Designing a minibinder against excinuclease ABC subunit A

The target is excinuclease ABC subunit A from Campylobacterota, or possibly one domain of it. The site is an arginine-rich surface built from strands, loops and helix, and the binder is an 88-residue helical miniprotein. All structures and binding effects here come from computation, not from measurement.

Target sequence: MKKLYPLWVLMLIIFLSSNGYARGKTYTFSIKSALKDSRSNGRIDRHIRLSFGDRKHRGKIWTATRRTMNGSKSTSEACNRAFASAIIALQKRARKERKRSVVDIYSYRFKRKYSSSSRFVCERGRVFTAVTLRGRVR

Starting binder: GDDDGDKVLEGMDPATRRRLWRAAKREVRATAPAGLSPAELRELVQKEQMERMLRHKGVPSFAALSEEEQETLLALVEEESDEDAAAQ

Backbone model:
Amino acid sequence: MKKLYPLWVLMLIIFLSSNGYARGKTYTFSIKSALKDSRSNGRIDRHIRLSFGDRKHRGKIWTATRRTMNGSKSTSEACNRAFASAIIALQKRARKERKRSVVDIYSYRFKRKYSSSSRFVCERGRVFTAVTLRGRVR
Amino acid sequence: GDDDGDKVLEGMDPATRRRLWRAAKREVRATAPAGLSPAELRELVQKEQMERMLRHKGVPSFAALSEEEQETLLALVEEESDEDAAAQ
């Protein structure tokens, strides 16, 4: 799996992005890669822990949808930026509630739940790329 | 709280954002091609709302904002879009 993953996934993602193949222009991308990029830029608060995949903890679910302008960004760049913005929004909620983590993070675009510990869902439109995440603050 | 860049956009009250949103919807209804999906129409309204908010605050273009200000602006547009969808 792993040795074909970079090439096969990149080729598929690039192809789908270029051709607009996905219905609703929906993609999945690696959480690990998106976080690595965002943390090196200092945008994500390293002191608020993130846990992905809905483990169904008790508590209120918070939803964050964030967009970025497509501009000249590739689909992966736009998706990673929108993802980081949505994470920042959930982390701001955690700070407002005086909590130190966001748990049970899953994608929730167009009322469709996608729970994964490794990937997130992204939608690229004509002008904006959007990511919707839900999570609980603890 | 201080007077950094995100305060330029934070001072726009909810009534003003709602009024601009209604005007954005009217503009898109008047100019958009037929046959667009609800999601496509919403995206055009969001773009128009963004432009109207920039004009209201005297910001000459989206590119003139810092990256943090750009994210704040788009977050406010998304909040207005979500409130409208919830009211439907």

The target presents four main arginines, Arg43, Arg67, Arg81 and Arg126, alongside hydrophobic Met69, Val127 and Phe128. The binder's second helix lies against the stretch from Gly125 to Phe128, while its third helix runs past Arg43, Arg67, Arg81 and Ser85. Each mutant is made from the best design so far, the incumbent, and compared with it.

Mutant 1. We begin with glutamate 71 to aspartate, in the binder's third helix. The glutamate forms a salt bridge with target Arg43 and a hydrogen bond to Ser85. This binder is predicted to bind much more strongly than the starting design. Asp71 keeps both interactions and adds a salt bridge to target Arg81, so the shorter side chain probably places its charge better between the arginines. This becomes the incumbent.

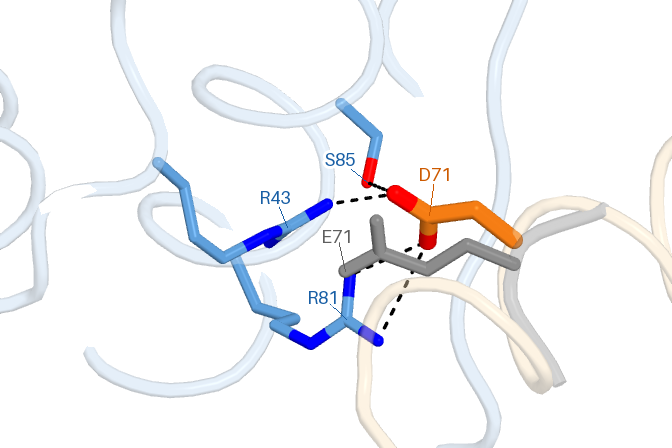
Glutamate 71 to aspartate, with the old side chain in gray, the new one in orange, and target Arg43, Arg81 and Ser85 in blue. Dashes in these pictures mark polar contacts in a single prediction; the text counts only contacts that most of the models share.

Mutant 2. Glutamine 49 to methionine changes a second-helix residue that has no steady contact with the target. Put simply, the modelled binder sticks about as well as before. Methionine finds no partner either, which likely explains the indifference, although binder Lys47 stops touching target Phe128. The incumbent stays.

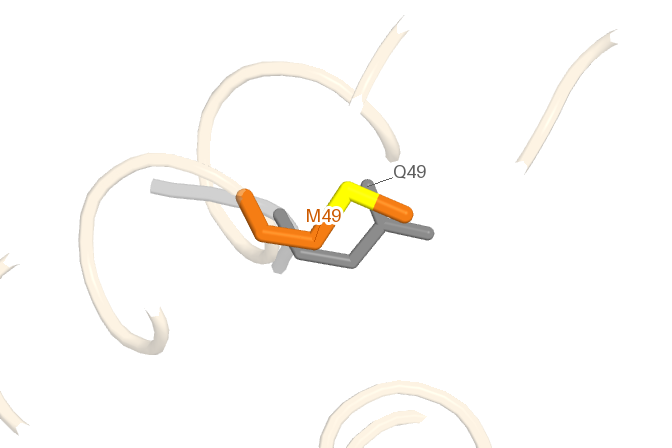
Glutamine 49 to methionine, with no target residue near enough to draw.

Mutant 3. This one combines glutamate 40 to lysine and glutamate 43 to aspartate. Binder Glu40 forms a salt bridge with target Arg126. Binder Glu43 rests against Gly125 through Phe128 and hydrogen-bonds to the backbone of Arg126, Val127 and Phe128. The pair leaves the predicted hold far looser. The binder shifts, Lys40 has no steady partner, and Asp43 only grazes target Tyr21. Binder Gln46 and Lys47 lose contacts too. Charge repulsion at 40 and shorter reach at 43 are both plausible causes, and neither mutation is kept.

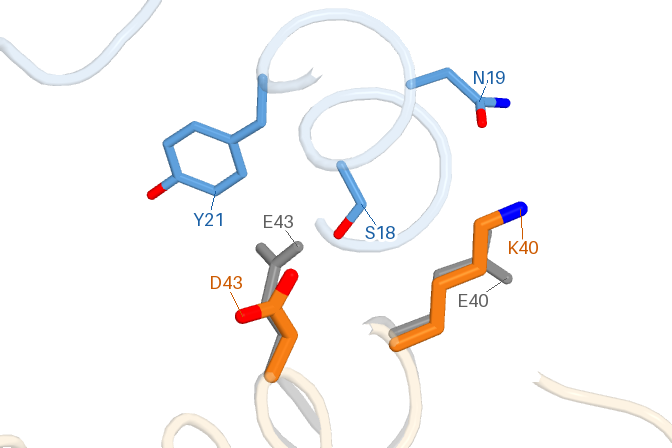
Glutamate 43 to aspartate and glutamate 40 to lysine, with the old binder overlaid on the new pose near target Ser18, Asn19 and Tyr21.

Mutant 4. Leucine 44 to tryptophan enlarges a second-helix residue that only brushes target Arg126 and Val127. The mutation is expected to lower affinity sharply. The binder adopts a different pose, with Trp44 just grazing Val127. The leucine's light contacts don't explain so large a loss, though the bulky ring may not fit beside this loop. Leucine stays.

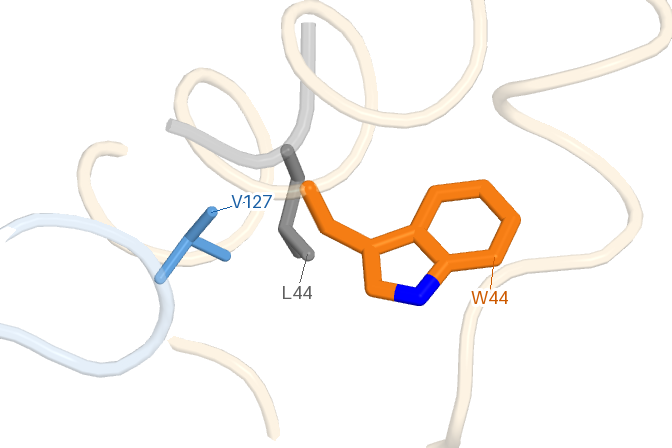
Leucine 44 to tryptophan near target Val127, with the old binder overlaid on the new pose.

Mutant 5. Aspartate 71 to tryptophan replaces the binder residue that pairs with target Arg43, Arg81 and Ser85. The prediction is a looser binder than the incumbent. The pose shifts, Trp71 leans on target Arg66, and binder Leu74 gains a backbone hydrogen bond to Arg67. These gains apparently fall short of repaying the lost polar bonds, so aspartate stays.

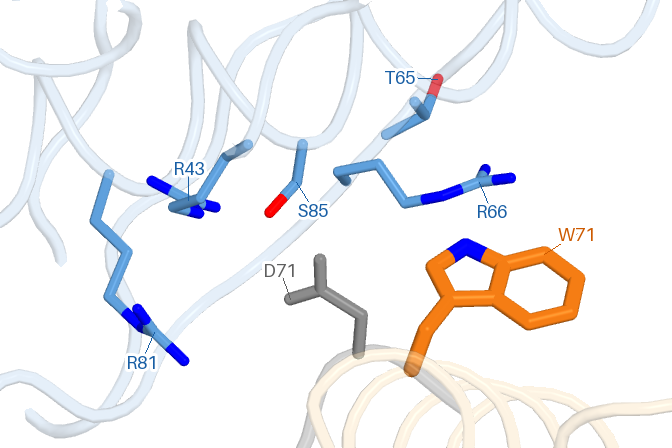
Aspartate 71 to tryptophan among target Arg43, Thr65, Arg66, Arg81 and Ser85.

Mutant 6. Next come serine 37 to tryptophan and leucine 74 to alanine. The serine, in a binder loop, skims target Ala22, while the leucine, in the third helix, sits against Thr68 and Phe128. This binder is predicted to bind much more weakly. Neither new residue holds a steady contact, the pose shifts, and binder Asp71 loses its salt bridge to target Arg43. Removing hydrophobic packing at 74 is a reasonable suspect, but the tryptophan may share the blame. Both are dropped.

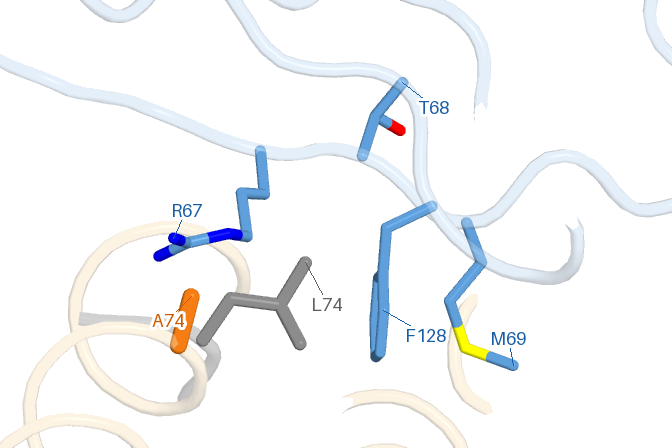
Leucine 74 to alanine beside target Arg67, Thr68, Met69 and Phe128.

Mutant 7. Glutamate 40 to tryptophan is paired with glutamine 46 to threonine. Binder Glu40 pairs with target Arg126, and Gln46 hydrogen-bonds to Arg67 while touching Phe128. In short, the modelled binder sticks far less tightly. No reliable pose emerges, so there are no new contacts to read. Tryptophan cannot make a salt bridge and threonine may be too short to reach Arg67, but their effects can't be separated. The incumbent stands.

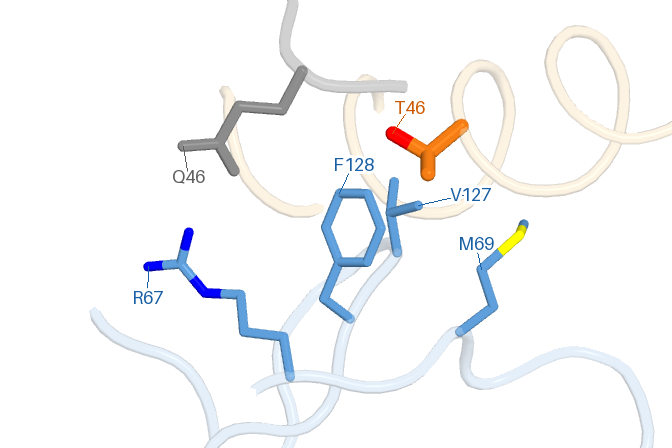
Glutamine 46 to threonine, overlaid on the earlier pose beside target Arg67, Met69, Val127 and Phe128.

Mutant 8. Glutamate 43 to methionine alters only the binder residue that grips the backbone of target Arg126, Val127 and Phe128. It leaves the computed hold much looser. The binder settles in a different pose, where Met43 has no steady contact. Methionine has similar length but is a poor hydrogen-bond acceptor, which suggests that the carboxylate's bonds to the backbone anchor this helix. Glutamate stays.

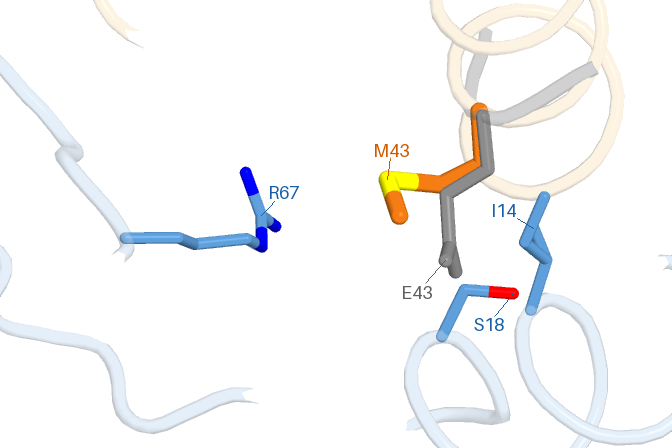
Glutamate 43 to methionine, with the old binder overlaid on the new pose near target Ile14, Ser18 and Arg67.

Mutant 9. Alanine 39 to tyrosine changes a second-helix residue in glancing contact with target Ala22. The mutation is expected to leave affinity about intact. Tyr39 reaches target Ala22, Arg23, Gly24 and Glu123 and hydrogen-bonds to the last, while binder Gln46 loses its bond to Arg67. The gain and loss may cancel, or contacts at this edge may count for little. The tyrosine is not carried forward.

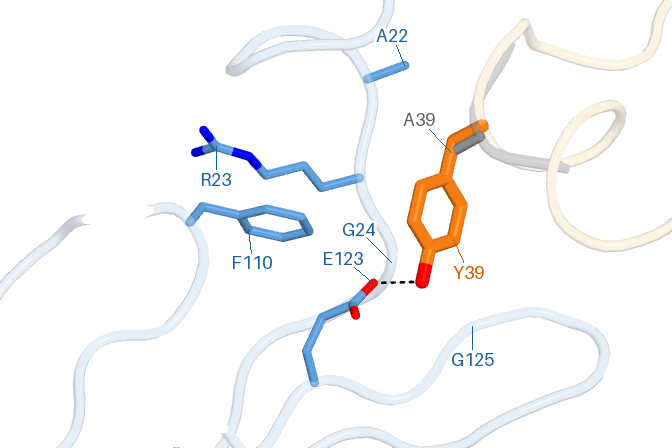
Alanine 39 to tyrosine, with the old binder overlaid on the new pose near target Ala22, Arg23, Gly24 and Glu123.

Mutant 10. Here we have phenylalanine 62 to valine and aspartate 71 to lysine. Binder Phe62, in a loop, rests on target Met69, and Asp71 bridges Arg43 and Arg81. The model calls this a far looser binder, and it finds no dependable pose. Lysine would put positive charge among arginines, and valine would offer Met69 less surface. Either could be responsible, and neither is kept.

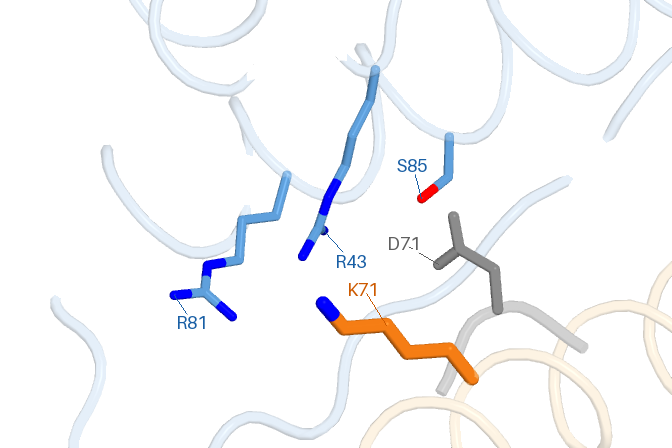
Aspartate 71 to lysine beside target Arg43, Arg81 and Ser85.

Mutant 11. This mutant carries glutamate 43 to histidine and glutamate 67 to lysine. Binder Glu43 holds the target's loop backbone, while Glu67, in the third helix, forms salt bridges with target Arg43 and Arg81. It is predicted to bind much more weakly than the incumbent. In a different pose, His43 meets target Tyr21 and Lys67 just reaches Ser72. Both ends of the interface lose an acid, which probably suits this basic surface poorly. Both glutamates stay.

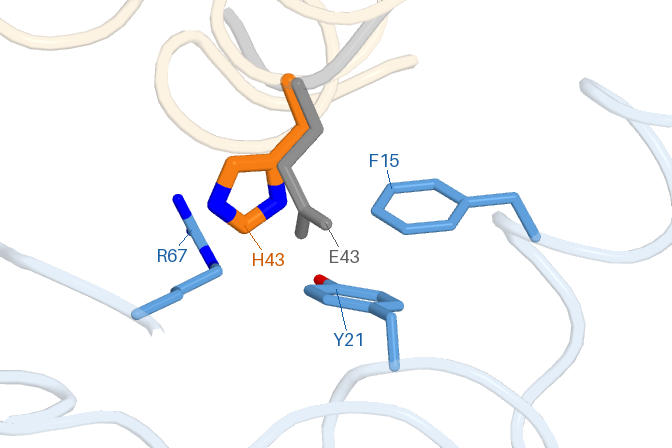
Glutamate 43 to histidine, with the old binder overlaid on the new pose near target Phe15, Tyr21 and Arg67.

Mutant 12. Aspartate 71 to glutamate comes with glutamate 78 to leucine. Binder Asp71 engages target Arg43, Arg81 and Ser85, and Glu78, further along the helix, forms a salt bridge with Arg67. Simply put, predicted sticking is much weaker. Glu71 gives up Arg81, and Leu78 touches Arg67 without a charge to pair with it. Undoing mutant 1 could account for the loss by itself, so the leucine is hard to judge. The incumbent stays.

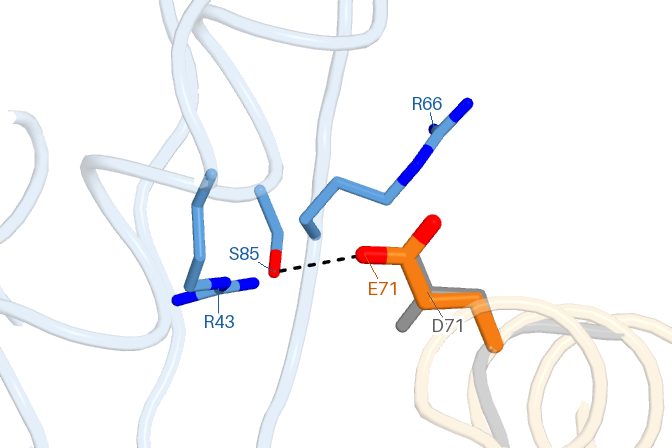
Aspartate 71 to glutamate, with the old binder overlaid on the new pose near target Arg43, Arg66 and Ser85.

Mutant 13. Glutamate 43 to aspartate is now joined by glutamate 67 to serine. These binder residues hold the target's loop backbone and its Arg43 and Arg81 pair, respectively. The mutations leave the modelled hold looser. Asp43 still touches Val127 and Phe128 and gains a salt bridge to target Arg67, but of the backbone bonds it keeps only that to Val127. Ser67 hardly reaches its arginines. Aspartate looks like a partial substitute at 43, though the serine clouds the comparison. Neither is kept.

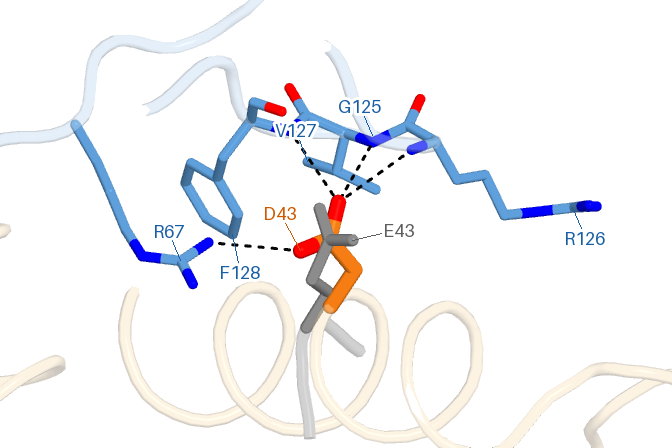
Glutamate 43 to aspartate beside target Arg67 and Gly125 through Phe128.

Mutant 14. Aspartate 71 to glutamine is combined with glutamate 80 to isoleucine. Binder Asp71 bonds to target Arg43, Arg81 and Ser85, while Glu80, in the same helix, has no steady target contact. The pair is expected to raise affinity. Gln71 trades the aspartate's interactions for a hydrogen bond to the backbone of target Arg67. Binder Leu74 gains a backbone hydrogen bond with that arginine, Glu67 picks up Ser85, and Leu44 settles against Arg126, while some packing is lost elsewhere. The rearranged bonds may explain the gain, but Ile80 could act indirectly despite having no steady target contact. Both mutations enter the new incumbent.

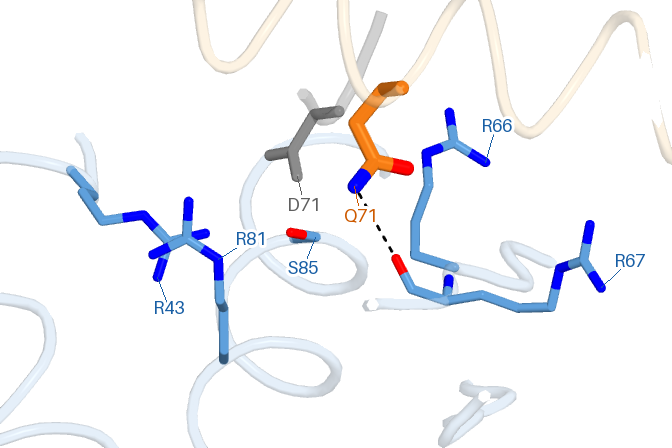
Aspartate 71 to glutamine among target Arg43, Arg66, Arg67, Arg81 and Ser85.

Mutant 15. Glutamine 71 to alanine trims the binder side chain that bonds to the backbone of target Arg67. The prediction is a far looser binder than the incumbent. The pose shifts and Ala71 only brushes target Arg66. With Ile80 unchanged, this shows that the glutamine matters in the model, probably through its hydrogen bond. Glutamine stays.

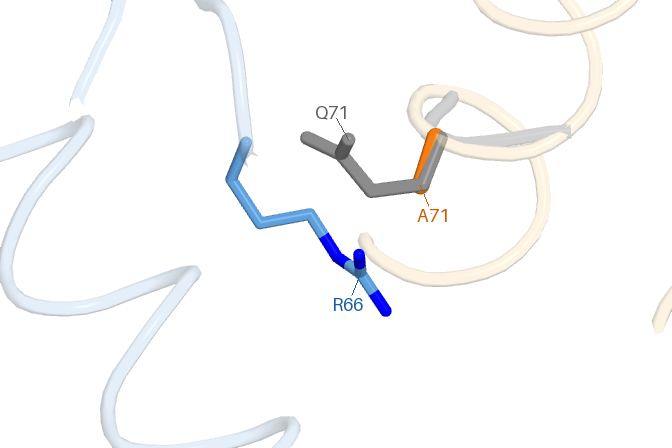
Glutamine 71 to alanine near target Arg66, with the old binder overlaid on the new pose.

Mutant 16. Lysine 47 to aspartate and methionine 50 to serine both fall in the binder's second helix. Lys47 lies against target Met69 and Val127, and Met50 also contacts Met69. This binder is predicted to bind much more weakly, with no trustworthy pose. Short polar residues probably cannot cover this hydrophobic patch as the long side chains do, although the two effects aren't separable. Both are dropped.

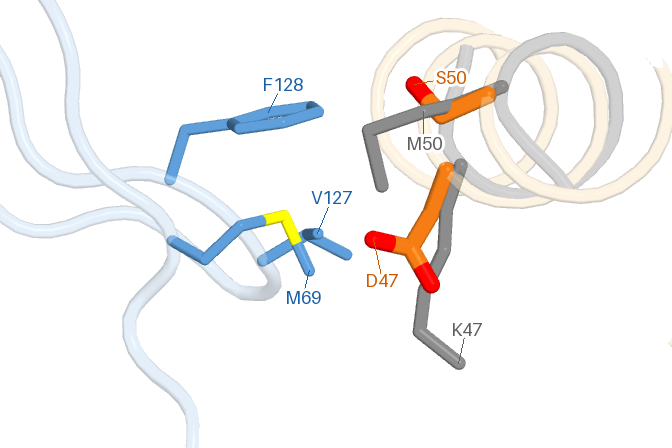
Lysine 47 to aspartate and methionine 50 to serine, overlaid on the earlier pose beside target Met69, Val127 and Phe128.

The best design overall is mutant 14, which differs from the start by glutamate 71 to glutamine and glutamate 80 to isoleucine. It is predicted to bind far better than the starting binder, with a confidently modelled interface.

Final binder: GDDDGDKVLEGMDPATRRRLWRAAKREVRATAPAGLSPAELRELVQKEQMERMLRHKGVPSFAALSEEEQQTLLALVEEISDEDAAAQ

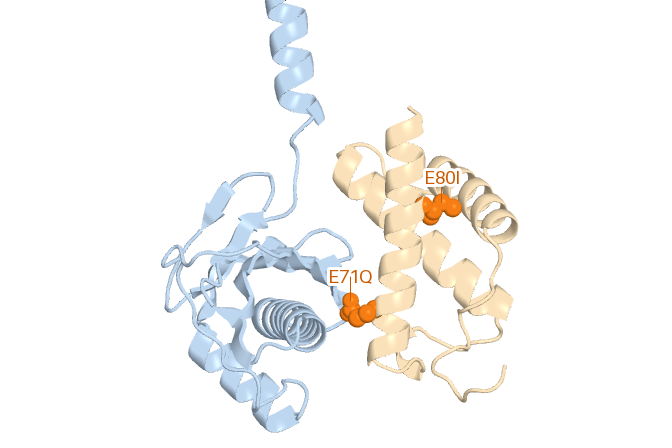
The final complex, with the target in pale blue, the binder in pale orange and the side chains that differ from the start as orange spheres.

So what does this target want? The predictions favor a glutamate at binder position 43, with the reach and chemistry to bond to the backbone of target Arg126 through Phe128. At binder position 71 they favor a polar side chain with a well-placed partner: aspartate between the arginines or, in the best design alongside Ile80, glutamine against the backbone of target Arg67. Glutamate, tryptophan and alanine all fare worse there in their comparisons.

The remaining preferences rest on paired mutations and are less certain. The models favor acids at binder positions 40 and 67, facing target Arg126 and the Arg43 and Arg81 pair, and Gln46 reaching target Arg67. They also favor generous nonpolar surface from binder Lys47, Met50 and Phe62 around target Met69, and from Leu74 against Phe128. They argue against lysines facing the arginines, against shrinking those packing residues, and against tryptophan at binder position 44. Tyrosine at 39 and methionine at 49 are tolerated, but bring no predicted gain.